Substitutions in an antibody Fv against immunity protein 22

The target was immunity protein 22 of a polymorphic toxin system from Bacillales.

Target sequence: MAIYYFLFEAIPHEDNPERKEYSGAFVNCWVNSSDVNFALKSATSYVNDQGWEIIDVDEQNIVNRERYEEDDELEESLDCFDQAVNLGISAIFYTWPYDD

Starting Fv, numbered sequentially along each chain: VH: QVQLQQSDAELVKPGASVKISCKASGYLFDISAMHWVKQKPEQGLEWIGYISLRFLEAKYNEKFKGKATLTADKSSSTAYMQLNSLTSEDSAVYFCKMGDLSYWGQGTTLTVSS VL: DIVMTQSQKFMSTSLGNRVSVTCKASQNIDRFLAWFQQKPGQSPKTLIYSASIRNSGVPDRFTGSGSGTDFTLTINNVQSEDLAEYFCQQFYSSTRTFGGGTKLEIK

The predicted pose of the binder on its target:
Amino acid sequence: MAIYYFLFEAIPHEDNPERKEYSGAFVNCWVNSSDVNFALKSATSYVNDQGWEIIDVDEQNIVNRERYEEDDELEESLDCFDQAVNLGISAIFYTWPYDD
Amino acid sequence: QVQLQQSDAELVKPGASVKISCKASGYLFDISAMHWVKQKPEQGLEWIGYISLRFLEAKYNEKFKGKATLTADKSSSTAYMQLNSLTSEDSAVYFCKMGDLSYWGQGTTLTVSS
Amino acid sequence: DIVMTQSQKFMSTSLGNRVSVTCKASQNIDRFLAWFQQKPGQSPKTLIYSASIRNSGVPDRFTGSGSGTDFTLTINNVQSEDLAEYFCQQFYSSTRTFGGGTKLEIK
């Protein structure tokens, strides 16, 4: 078992209320899994269940806790890493508005 | 609207090194990763790798390990690709590409010639 | 590596016709495929992401379809500005790979 990290780009589904305000998101996703293909499938399903369609996979890697421990800017990510260890999956969405 | 501006074309001799830059401009919130792509005439496109702007860590296509080195300066929103030990096989157009809703750089032509 | 095959290197058509560009993956890549357009002397532009979702500003005469291993970009009512090379890219694996491209000519 390892913790897989994905950075996705996603857009809201047509019926997602967030569509009125946001045109896209970067989604950071941590998955506890035995292999990368199962991890990607789990992450994709998780993000889709939140009403977002993945349109790109910008990063994918195996990560360890040590990466996050010495950087105060990564405290939220460390919490999500620990959540994935304990509960199997976690994500952070960073949304942006439509271009004017 | 994101724009990616790459450094100018290079003409270099075999054995030299070159460093190509790619500056992102416009409103860029939560920049994710900068990818690099090689395009040779008649041979298509090859993915070189990416650099995470958040972690400043690169991941490479195995084919380009030792040839390419990817770095970035987050404060100036500029990514760099250094190519080492240049040969004629490195002559190509190199593109940067940021996450990909539509944003490719204009390309940097590298010519390795005597 | 996942091999992306575009079996047609060149296609020729007339204005107003429909053309289909195909792309085949060597393994199941779900819907993790994008289509790009590259006009002569220009950088590529993304037309379609996630196999079937048009990028902003792309005319609706461009449609993408397929999942798994077989993917198609269809251009309806071909216009003169569609003179370009079209290629697919998979983003299922961390090592990204591209199709060999299909050059579209307008008679």
């Amino acid at each position: 078992m390892a913790i897989y990290y994905f950075l996705f780009e996603a857009i809201p589904h047509e019926d997602n209320p967030e569509r009125k305000e946001y045109s896209g998101a970067f989604v950071n996703c941590w998955v506890n899994s035995s292999d990368v293909n199962f991890a990607l499938k789990s992450a994709t399903s998780y993000v889709n269940d939140q009403g977002w369609e993945i349109i790109d996979v910008d990063e994918q890697n195996i990560v360890n806790r040590e990466r996050y421990e010495e950087d105060d800017e990564l405290e939220e990510s460390l919490d999500c890493f620990d959540q994935a260890v304990n509960l199997g999956i976690s994500a952070i969405f960073y949304t942006w508005p439509y271009d004017d | 609207q994101v724009q990616l501006q790459q450094s100018d074309a290079e003409l270099v001799k075999p054995g030299a090194s070159v460093k190509i830059s790619c500056k992102a401009s416009g409103y860029l919130f939560d920049i994710s990763a900068m990818h690099w792509v090689k395009q040779k005439p008649e041979q298509g496109l090859e993915w070189i790798g990416y650099i995470s702007l958040r972690f400043l860590e690169a991941k490479y296509n195995e084919k380009f390990k030792g040839k390419a080195t990817l770095t970035a300066d987050k404060s100036s929103s500029t990514a760099y690709m250094q190519l080492n030990s240049l040969t004629s096989e490195d002559s190509a157009v190199y593109f940067c590409k940021m996450g990909d809703l539509s944003y490719w750089g204009q390309g940097t032509t590298l010519t390795v010639s005597s | 590596d996942i091999v992306m095959t575009q079996s047609q290197k060149f296609m020729s058509t007339s204005l107003g016709n429909r053309v289909s560009v195909t792309c085949k993956a060597s393994q199941n890549i779900d819907r993790f495929l994008a289509w790009f357009q590259q006009k002569p002397g220009q950088s590529p532009k993304t037309l379609i992401y996630s196999a079937s979702i048009r990028n902003s500003g792309v005319p609706d005469r461009f449609t993408g379809s397929g999942s798994g291993t077989d993917f198609t970009l269809t251009i309806n009512n071909v216009q003169s500005e569609d003179l370009a090379e079209y290629f697919c890219q998979q983003f299922y694996s961390s090592t990204r790979t591209f199709g060999g491209g299909t050059k579209l000519e307008i008679k």

All structures and outcomes here are a model's predictions, and none has been checked by experiment.

1. The first round changed heavy S to L at position 52 and D to Y at 100, and light F to V at 91 and R to F at 96. Heavy S52 had hydrogen-bonded to target E59, and heavy D100, through its backbone, to target E9. Light F91 had rested on target I55, D56 and V57, while light R96 paired with D56 and bonded to the V57 backbone. Computed binding went down. No reliable pose emerged, possibly because polar partners of an acidic surface had become hydrophobic.

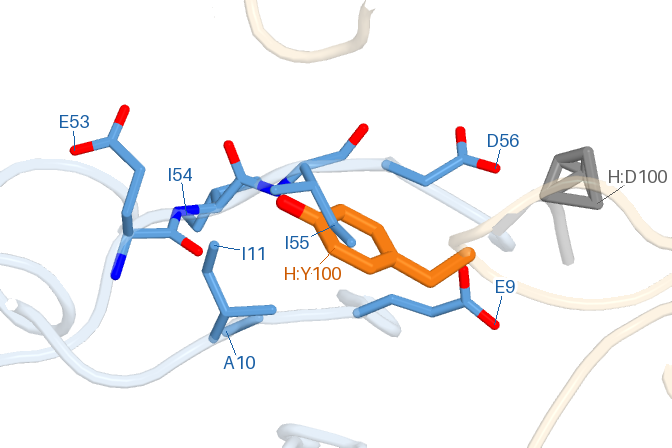
Heavy D to Y at 100, overlaid on the earlier pose near target E9, I55 and D56, with the old side chain gray, the new one orange and target residues blue. Dashes in these pictures mark polar contacts in a single prediction; the description keeps to bonds found in a majority of the models.

2. Heavy I to A at position 31 came with heavy F to M at 55 and light F to M at 91. Heavy I31 had grazed target F26, heavy F55 had nestled among target Y5, R67, Y68 and L74, and light F91 had covered target I55 to V57. Predicted affinity was far lower, and the docking uncertain. Flexible methionine may have replaced the aromatic rings poorly.

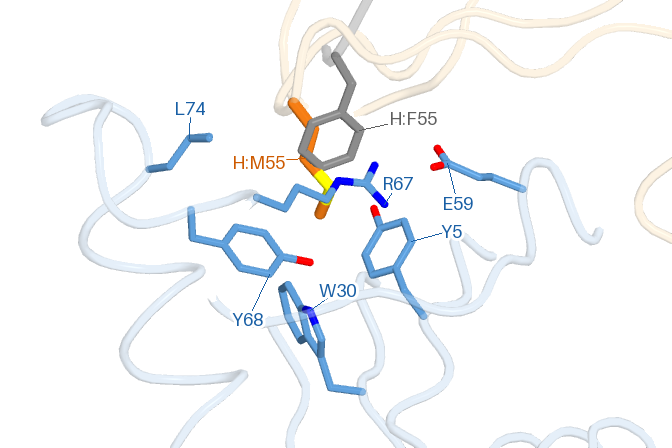
Heavy F to M at 55, with target Y5, R67, Y68 and L74.

3. This round took heavy D to E at position 30 and S to K at 32, and light S to D at 50 and Y to D at 92. Heavy D30 had no lasting contact, and heavy S32 touched target F26. Light S50 had bonded to the target's I54 backbone and touched I55, while light Y92 lay against target N37 and L40. The variant came out far behind in the prediction and could not be placed reliably. The added carboxylates probably suited this acidic target badly.

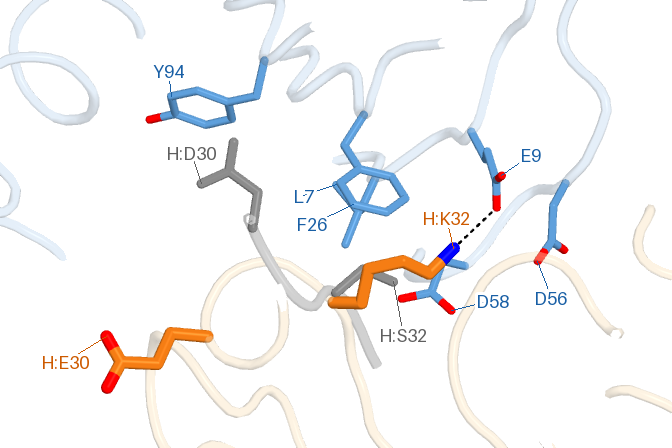
Heavy S to K at 32 and D to E at 30, near target L7, F26 and D58.

4. Heavy S52, in CDR-H2 and hydrogen-bonded to target E59, was the only site changed, from S to R. Computed binding fell sharply, leaving no dependable pose. Arginine could in principle pair with glutamate, but it likely needed more room than the site offered.

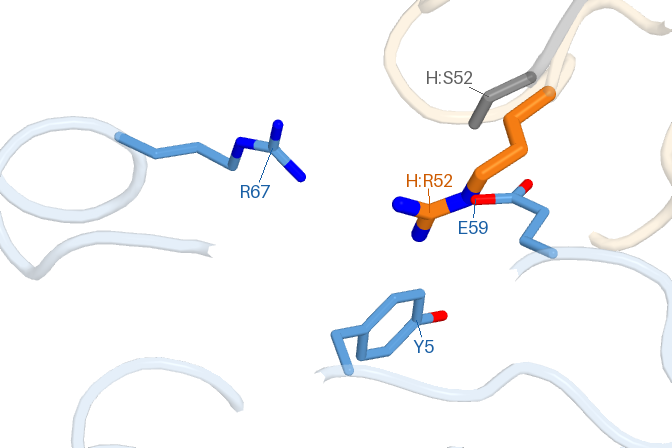
Heavy S to R at 52, overlaid on the earlier pose beside target Y5, E59 and R67.

5. The heavy chain received F to L at position 29, S to G at 52 and L to M at 101. F29 had no regular partner, S52 bonded to target E59, and L101 leaned on target I55. Predicted affinity was about unchanged, and the starting design was retained. The Fv docked differently, with heavy G52 just brushing target Q50 and heavy L29 and M101 making no persistent contact, so the tie said little about the original site.

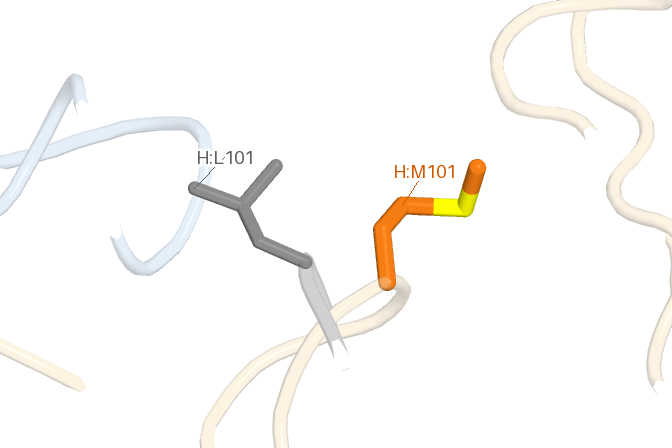
Heavy L to M at 101, with the old binder overlaid on the new pose and no target residue near enough to draw.

6. Heavy Y to A at position 50 and L to I at 101 accompanied light Y to Q at 49 and I to L at 53. Heavy Y50 had lain against target E59, heavy L101 and light Y49 against target I55, and light I53 against target I11 and E53. The result was much inferior by the score, with no trustworthy placement. Losing two tyrosine rings plausibly removed too much packing surface.

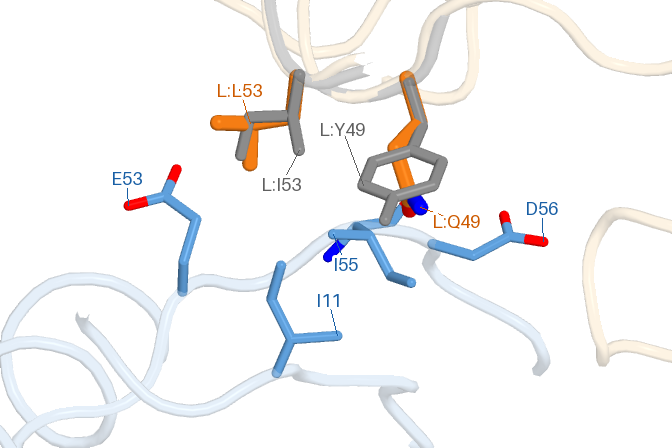
Light I to L at 53 and Y to Q at 49, overlaid on the earlier pose by target I11, E53 and I55.

7. Next came heavy I to L at position 31 and R to N at 54, with light S to P at 50 and S to K at 94. Heavy I31 had skimmed target F26, and heavy R54 bonded to target N28 and S77. Light S50 had engaged target I54 and I55, and light S94 touched target Q60. Predicted affinity was much lower and the pose unresolved. Proline may have distorted CDR-L2, though any of the four could have contributed.

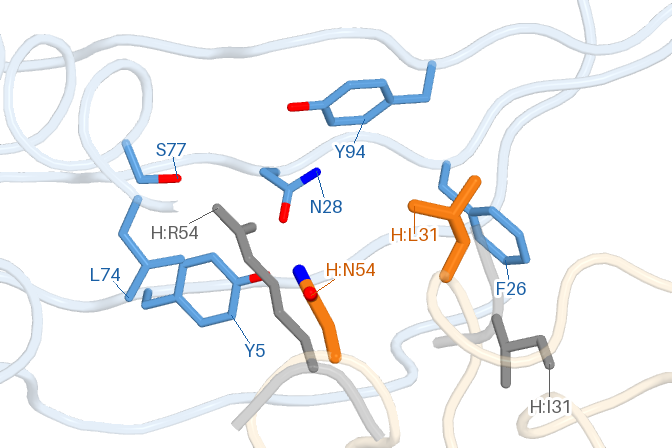
Heavy I to L at 31 and R to N at 54, overlaid on the earlier pose near target F26, N28 and S77.

8. The heavy chain took A to S at position 33, D to L at 100 and L to R at 101. A33 had touched target E59, the D100 backbone bonded to target E9, and L101 rested on target I55. Computed binding went up, making this the best design so far. Heavy S33 kept the E59 contact and added hydrogen bonds to target D58. Heavy L100 bonded through its backbone to target E9 and D56 and packed against D56. Heavy R101 lay along target E9, I11 and I55 and bonded to the S23 backbone, while heavy Q1 gained a backbone bond to target D99. Shedding an acid and adding hydrogen-bond donors likely suited the surrounding carboxylates, though no substitution was tested alone.

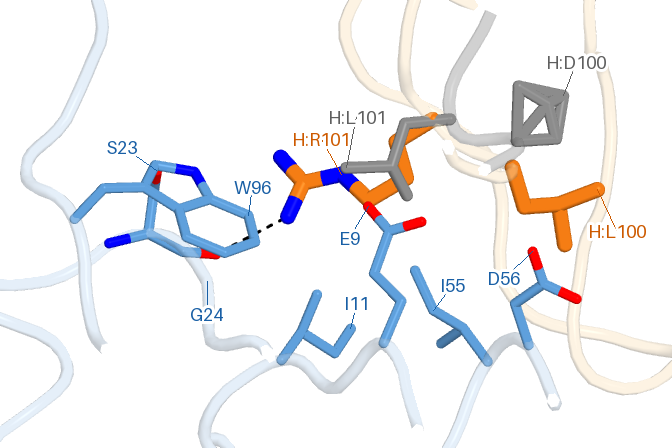
Heavy L to R at 101 and D to L at 100, among target E9, I11, S23, I55 and D56.

9. On that background, the heavy chain received S to K at position 52, F to A at 55 and L to K at 100. S52 had bonded to target E59, F55 had occupied the patch around target Y68, and L100 had met target E9 and D56. The variant fell far behind in the prediction, without a credible pose. Crowding at 52 and a gap at 55 may have outweighed any benefit from positive charge.

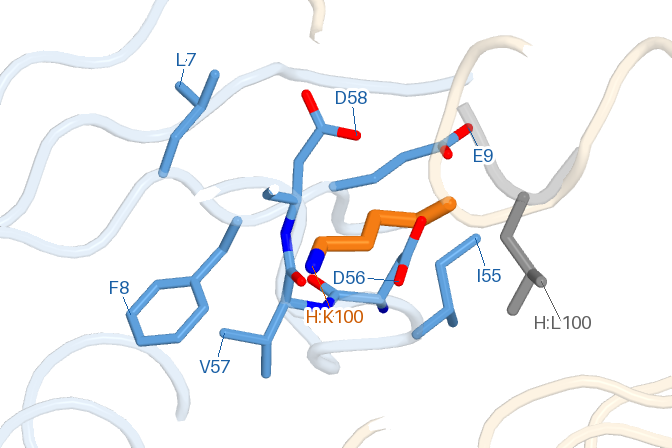
Heavy L to K at 100, overlaid on the earlier pose near target E9, I55 and D56.

10. A single substitution, light F to L at position 91, replaced the CDR-L3 ring lying across target I55, D56 and V57. Predicted affinity was far higher, and this became the best design so far. Light L91 packed against D56 and made a backbone-to-backbone hydrogen bond with V57. Heavy L100 reached target I55, and light F32 shifted from target L40 to I54. Heavy R54 lost its bond to target S77, and heavy R101 its packing on E9. The smaller leucine probably let the loop settle closer to the target strand.

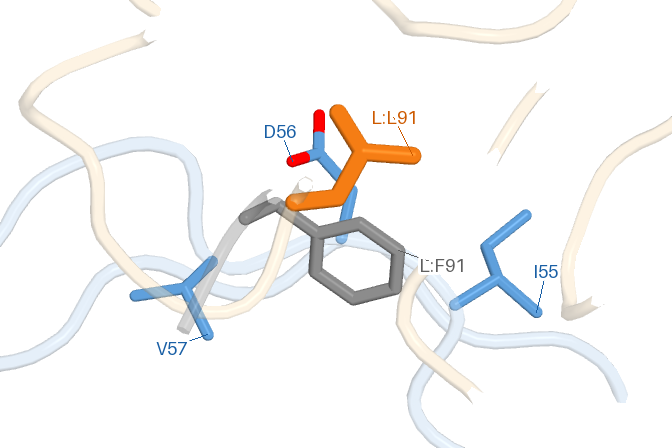
Light F to L at 91, against target I55, D56 and V57.

11. Heavy S to R at position 52 was combined with light L to I at 91 and R to V at 96. Heavy S52 had bonded to target E59, light L91 had met target D56 and V57, and light R96 had bridged D56 and D58 and bonded to the V57 backbone. Computed binding dropped steeply, and no convincing pose remained. Arginine at 52 had already been costly alone, so the light-chain substitutions could not be judged separately.

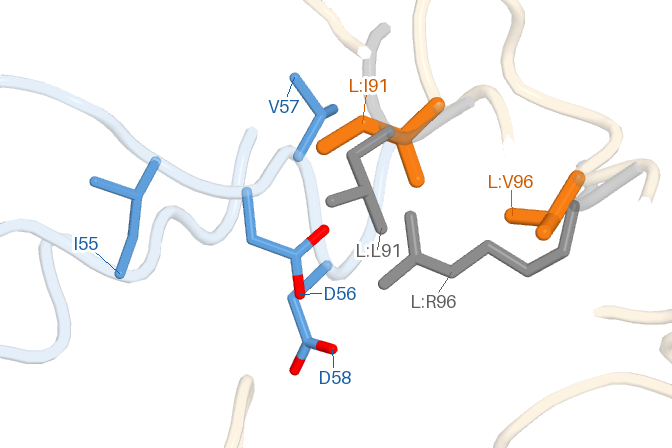
Light L to I at 91 and R to V at 96, overlaid on the earlier pose along target I55 to D58.

12. Heavy S to Y at position 32 enlarged a CDR-H1 residue that touched target F26. It proved inferior by the score. The tyrosine still met F26, and heavy S33 gained a hydrogen bond to target E59, so the contacts did not explain the decline.

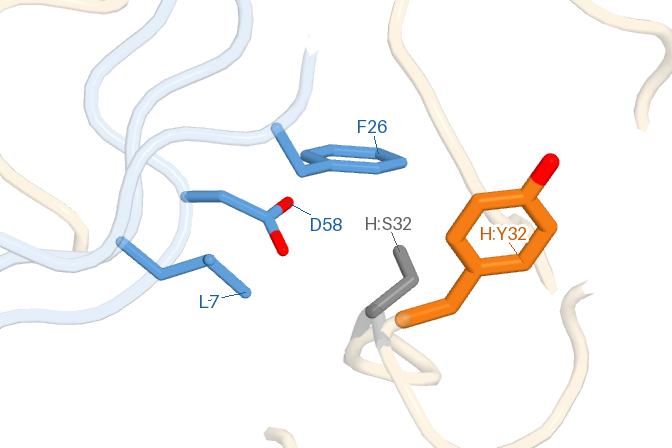
Heavy S to Y at 32, beside target L7, F26 and D58.

13. This round made heavy S to Q at position 32 and S to A at 33, plus light S to L at 50. Heavy S32 had touched target F26, heavy S33 had bonded to target D58 and touched E59, and light S50 by now bonded to target E53. Predicted affinity was far lower. Heavy Q32 still touched F26, but heavy A33 and light L50 only packed, on D58 and E59 and on E53 to I55 respectively. Heavy R54 regained target S77, while light L91 lost its V57 bond, light F32 left I54 and light Y92 left L40. The missing hydrogen bonds along the strand were a likely cause.

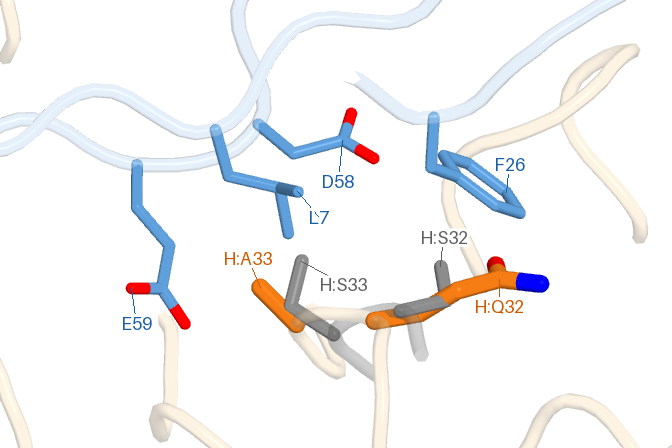
Heavy S to A at 33 and S to Q at 32, near target F26, D58 and E59.

14. Heavy S32, next to target F26, was changed alone, from S to F. The design came out behind in the prediction. The ring touched target W96 as well as F26, and heavy S33 again bonded to E59. As with tyrosine, the contacts showed no obvious defect, though bulk may have strained the loop.

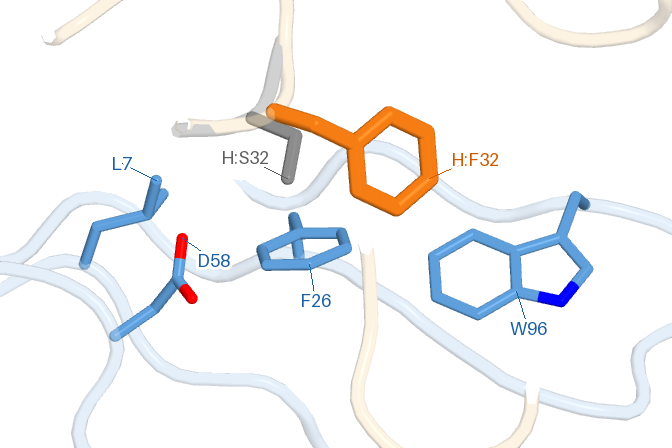
Heavy S to F at 32, with target L7, F26 and W96.

15. Heavy L to P at position 28, R to Q at 54 and L to G at 56 joined light Y to Q at 92. Heavy L28 and L56 had no stable contacts, heavy R54 lay on target L74 and Y94 and bonded to the latter, and light Y92 touched target L40. Computed binding rose, and all four were carried forward. Heavy P28 packed against target F26 and W96, heavy Q54 bonded to target N28, and heavy G56 stayed clear. Light Q92 kept L40, although light R31 lost its salt bridge to target E53. Proline's fit against two aromatics may have helped, but its share was not isolated.

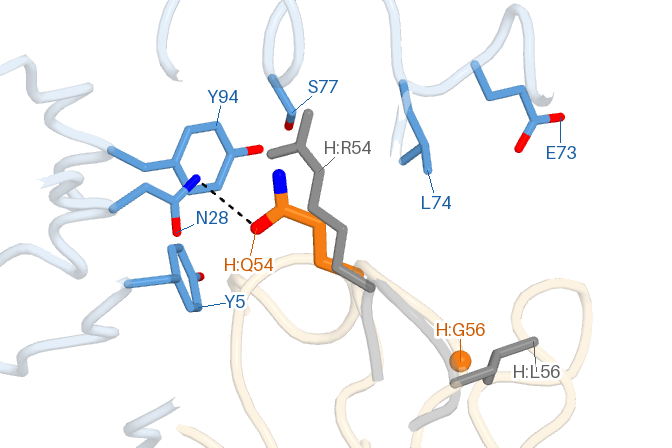
Heavy R to Q at 54 and L to G at 56, near target N28, L74 and Y94.

16. Heavy D to N at position 30 and S to I at 32 were paired with light F to V at 32 and R to D at 96. Heavy D30 had no fixed partner, and heavy S32 touched target F26. Light F32 had spanned target I54, I55 and V57, and light R96 had held D56, D58 and the V57 backbone. Predicted affinity was lower. Heavy N30 stayed free, heavy I32 added target L7 and light Y49 reached I11, but light V32 kept only I55, and light D96 sat close to target D56. Heavy Q1, heavy P28 and light Q92 lost target D99, F26 and L40 respectively. Replacing salt bridges with charge repulsion probably contributed.

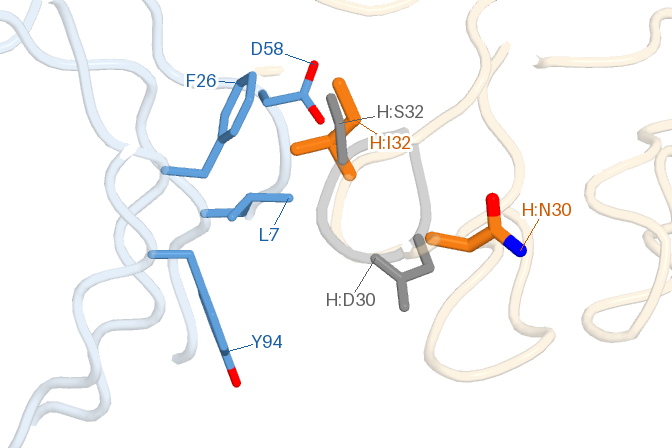
Heavy S to I at 32 and D to N at 30, near target L7, F26 and D58.

The best design overall came from round 15 and carried the substitutions of rounds 8, 10 and 15. Its predicted affinity was far higher than at the start, and its interface was modelled with confidence.

Final Fv: VH: QVQLQQSDAELVKPGASVKISCKASGYPFDISSMHWVKQKPEQGLEWIGYISLQFGEAKYNEKFKGKATLTADKSSSTAYMQLNSLTSEDSAVYFCKMGLRSYWGQGTTLTVSS VL: DIVMTQSQKFMSTSLGNRVSVTCKASQNIDRFLAWFQQKPGQSPKTLIYSASIRNSGVPDRFTGSGSGTDFTLTINNVQSEDLAEYFCQQLQSSTRTFGGGTKLEIK

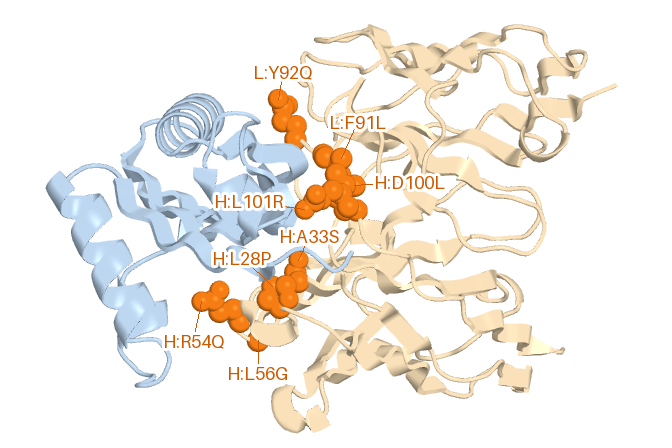
The final complex, with the target pale blue, the binder pale orange and side chains that differ from the start shown as orange spheres.

The predictions favored a binder that gripped the target strand from E53 to N61 with well-placed hydrogen-bond donors. Light R96 paired with D56 and D58, heavy S33 and H35 bonded to D58, heavy S52 to E59 and light S50 to E53. Nearby, heavy R101 formed a salt bridge with target E9, and heavy E57 with target R67. Leucine at light 91, which allowed a backbone bond to V57, was the only substitution predicted to help on its own. Hydrophobic packing came from light F32, light Y49 and heavy L100 around target I55, heavy F55 against Y5, Y68 and L74, and heavy P28 against F26 and W96.

The predictions argued for keeping heavy 32 and 52 small, since every larger residue there came out behind, alone or in combination. On the weaker evidence of combined substitutions, they also argued against replacing light R96 or heavy F55, and against adding acids opposite the target's carboxylates.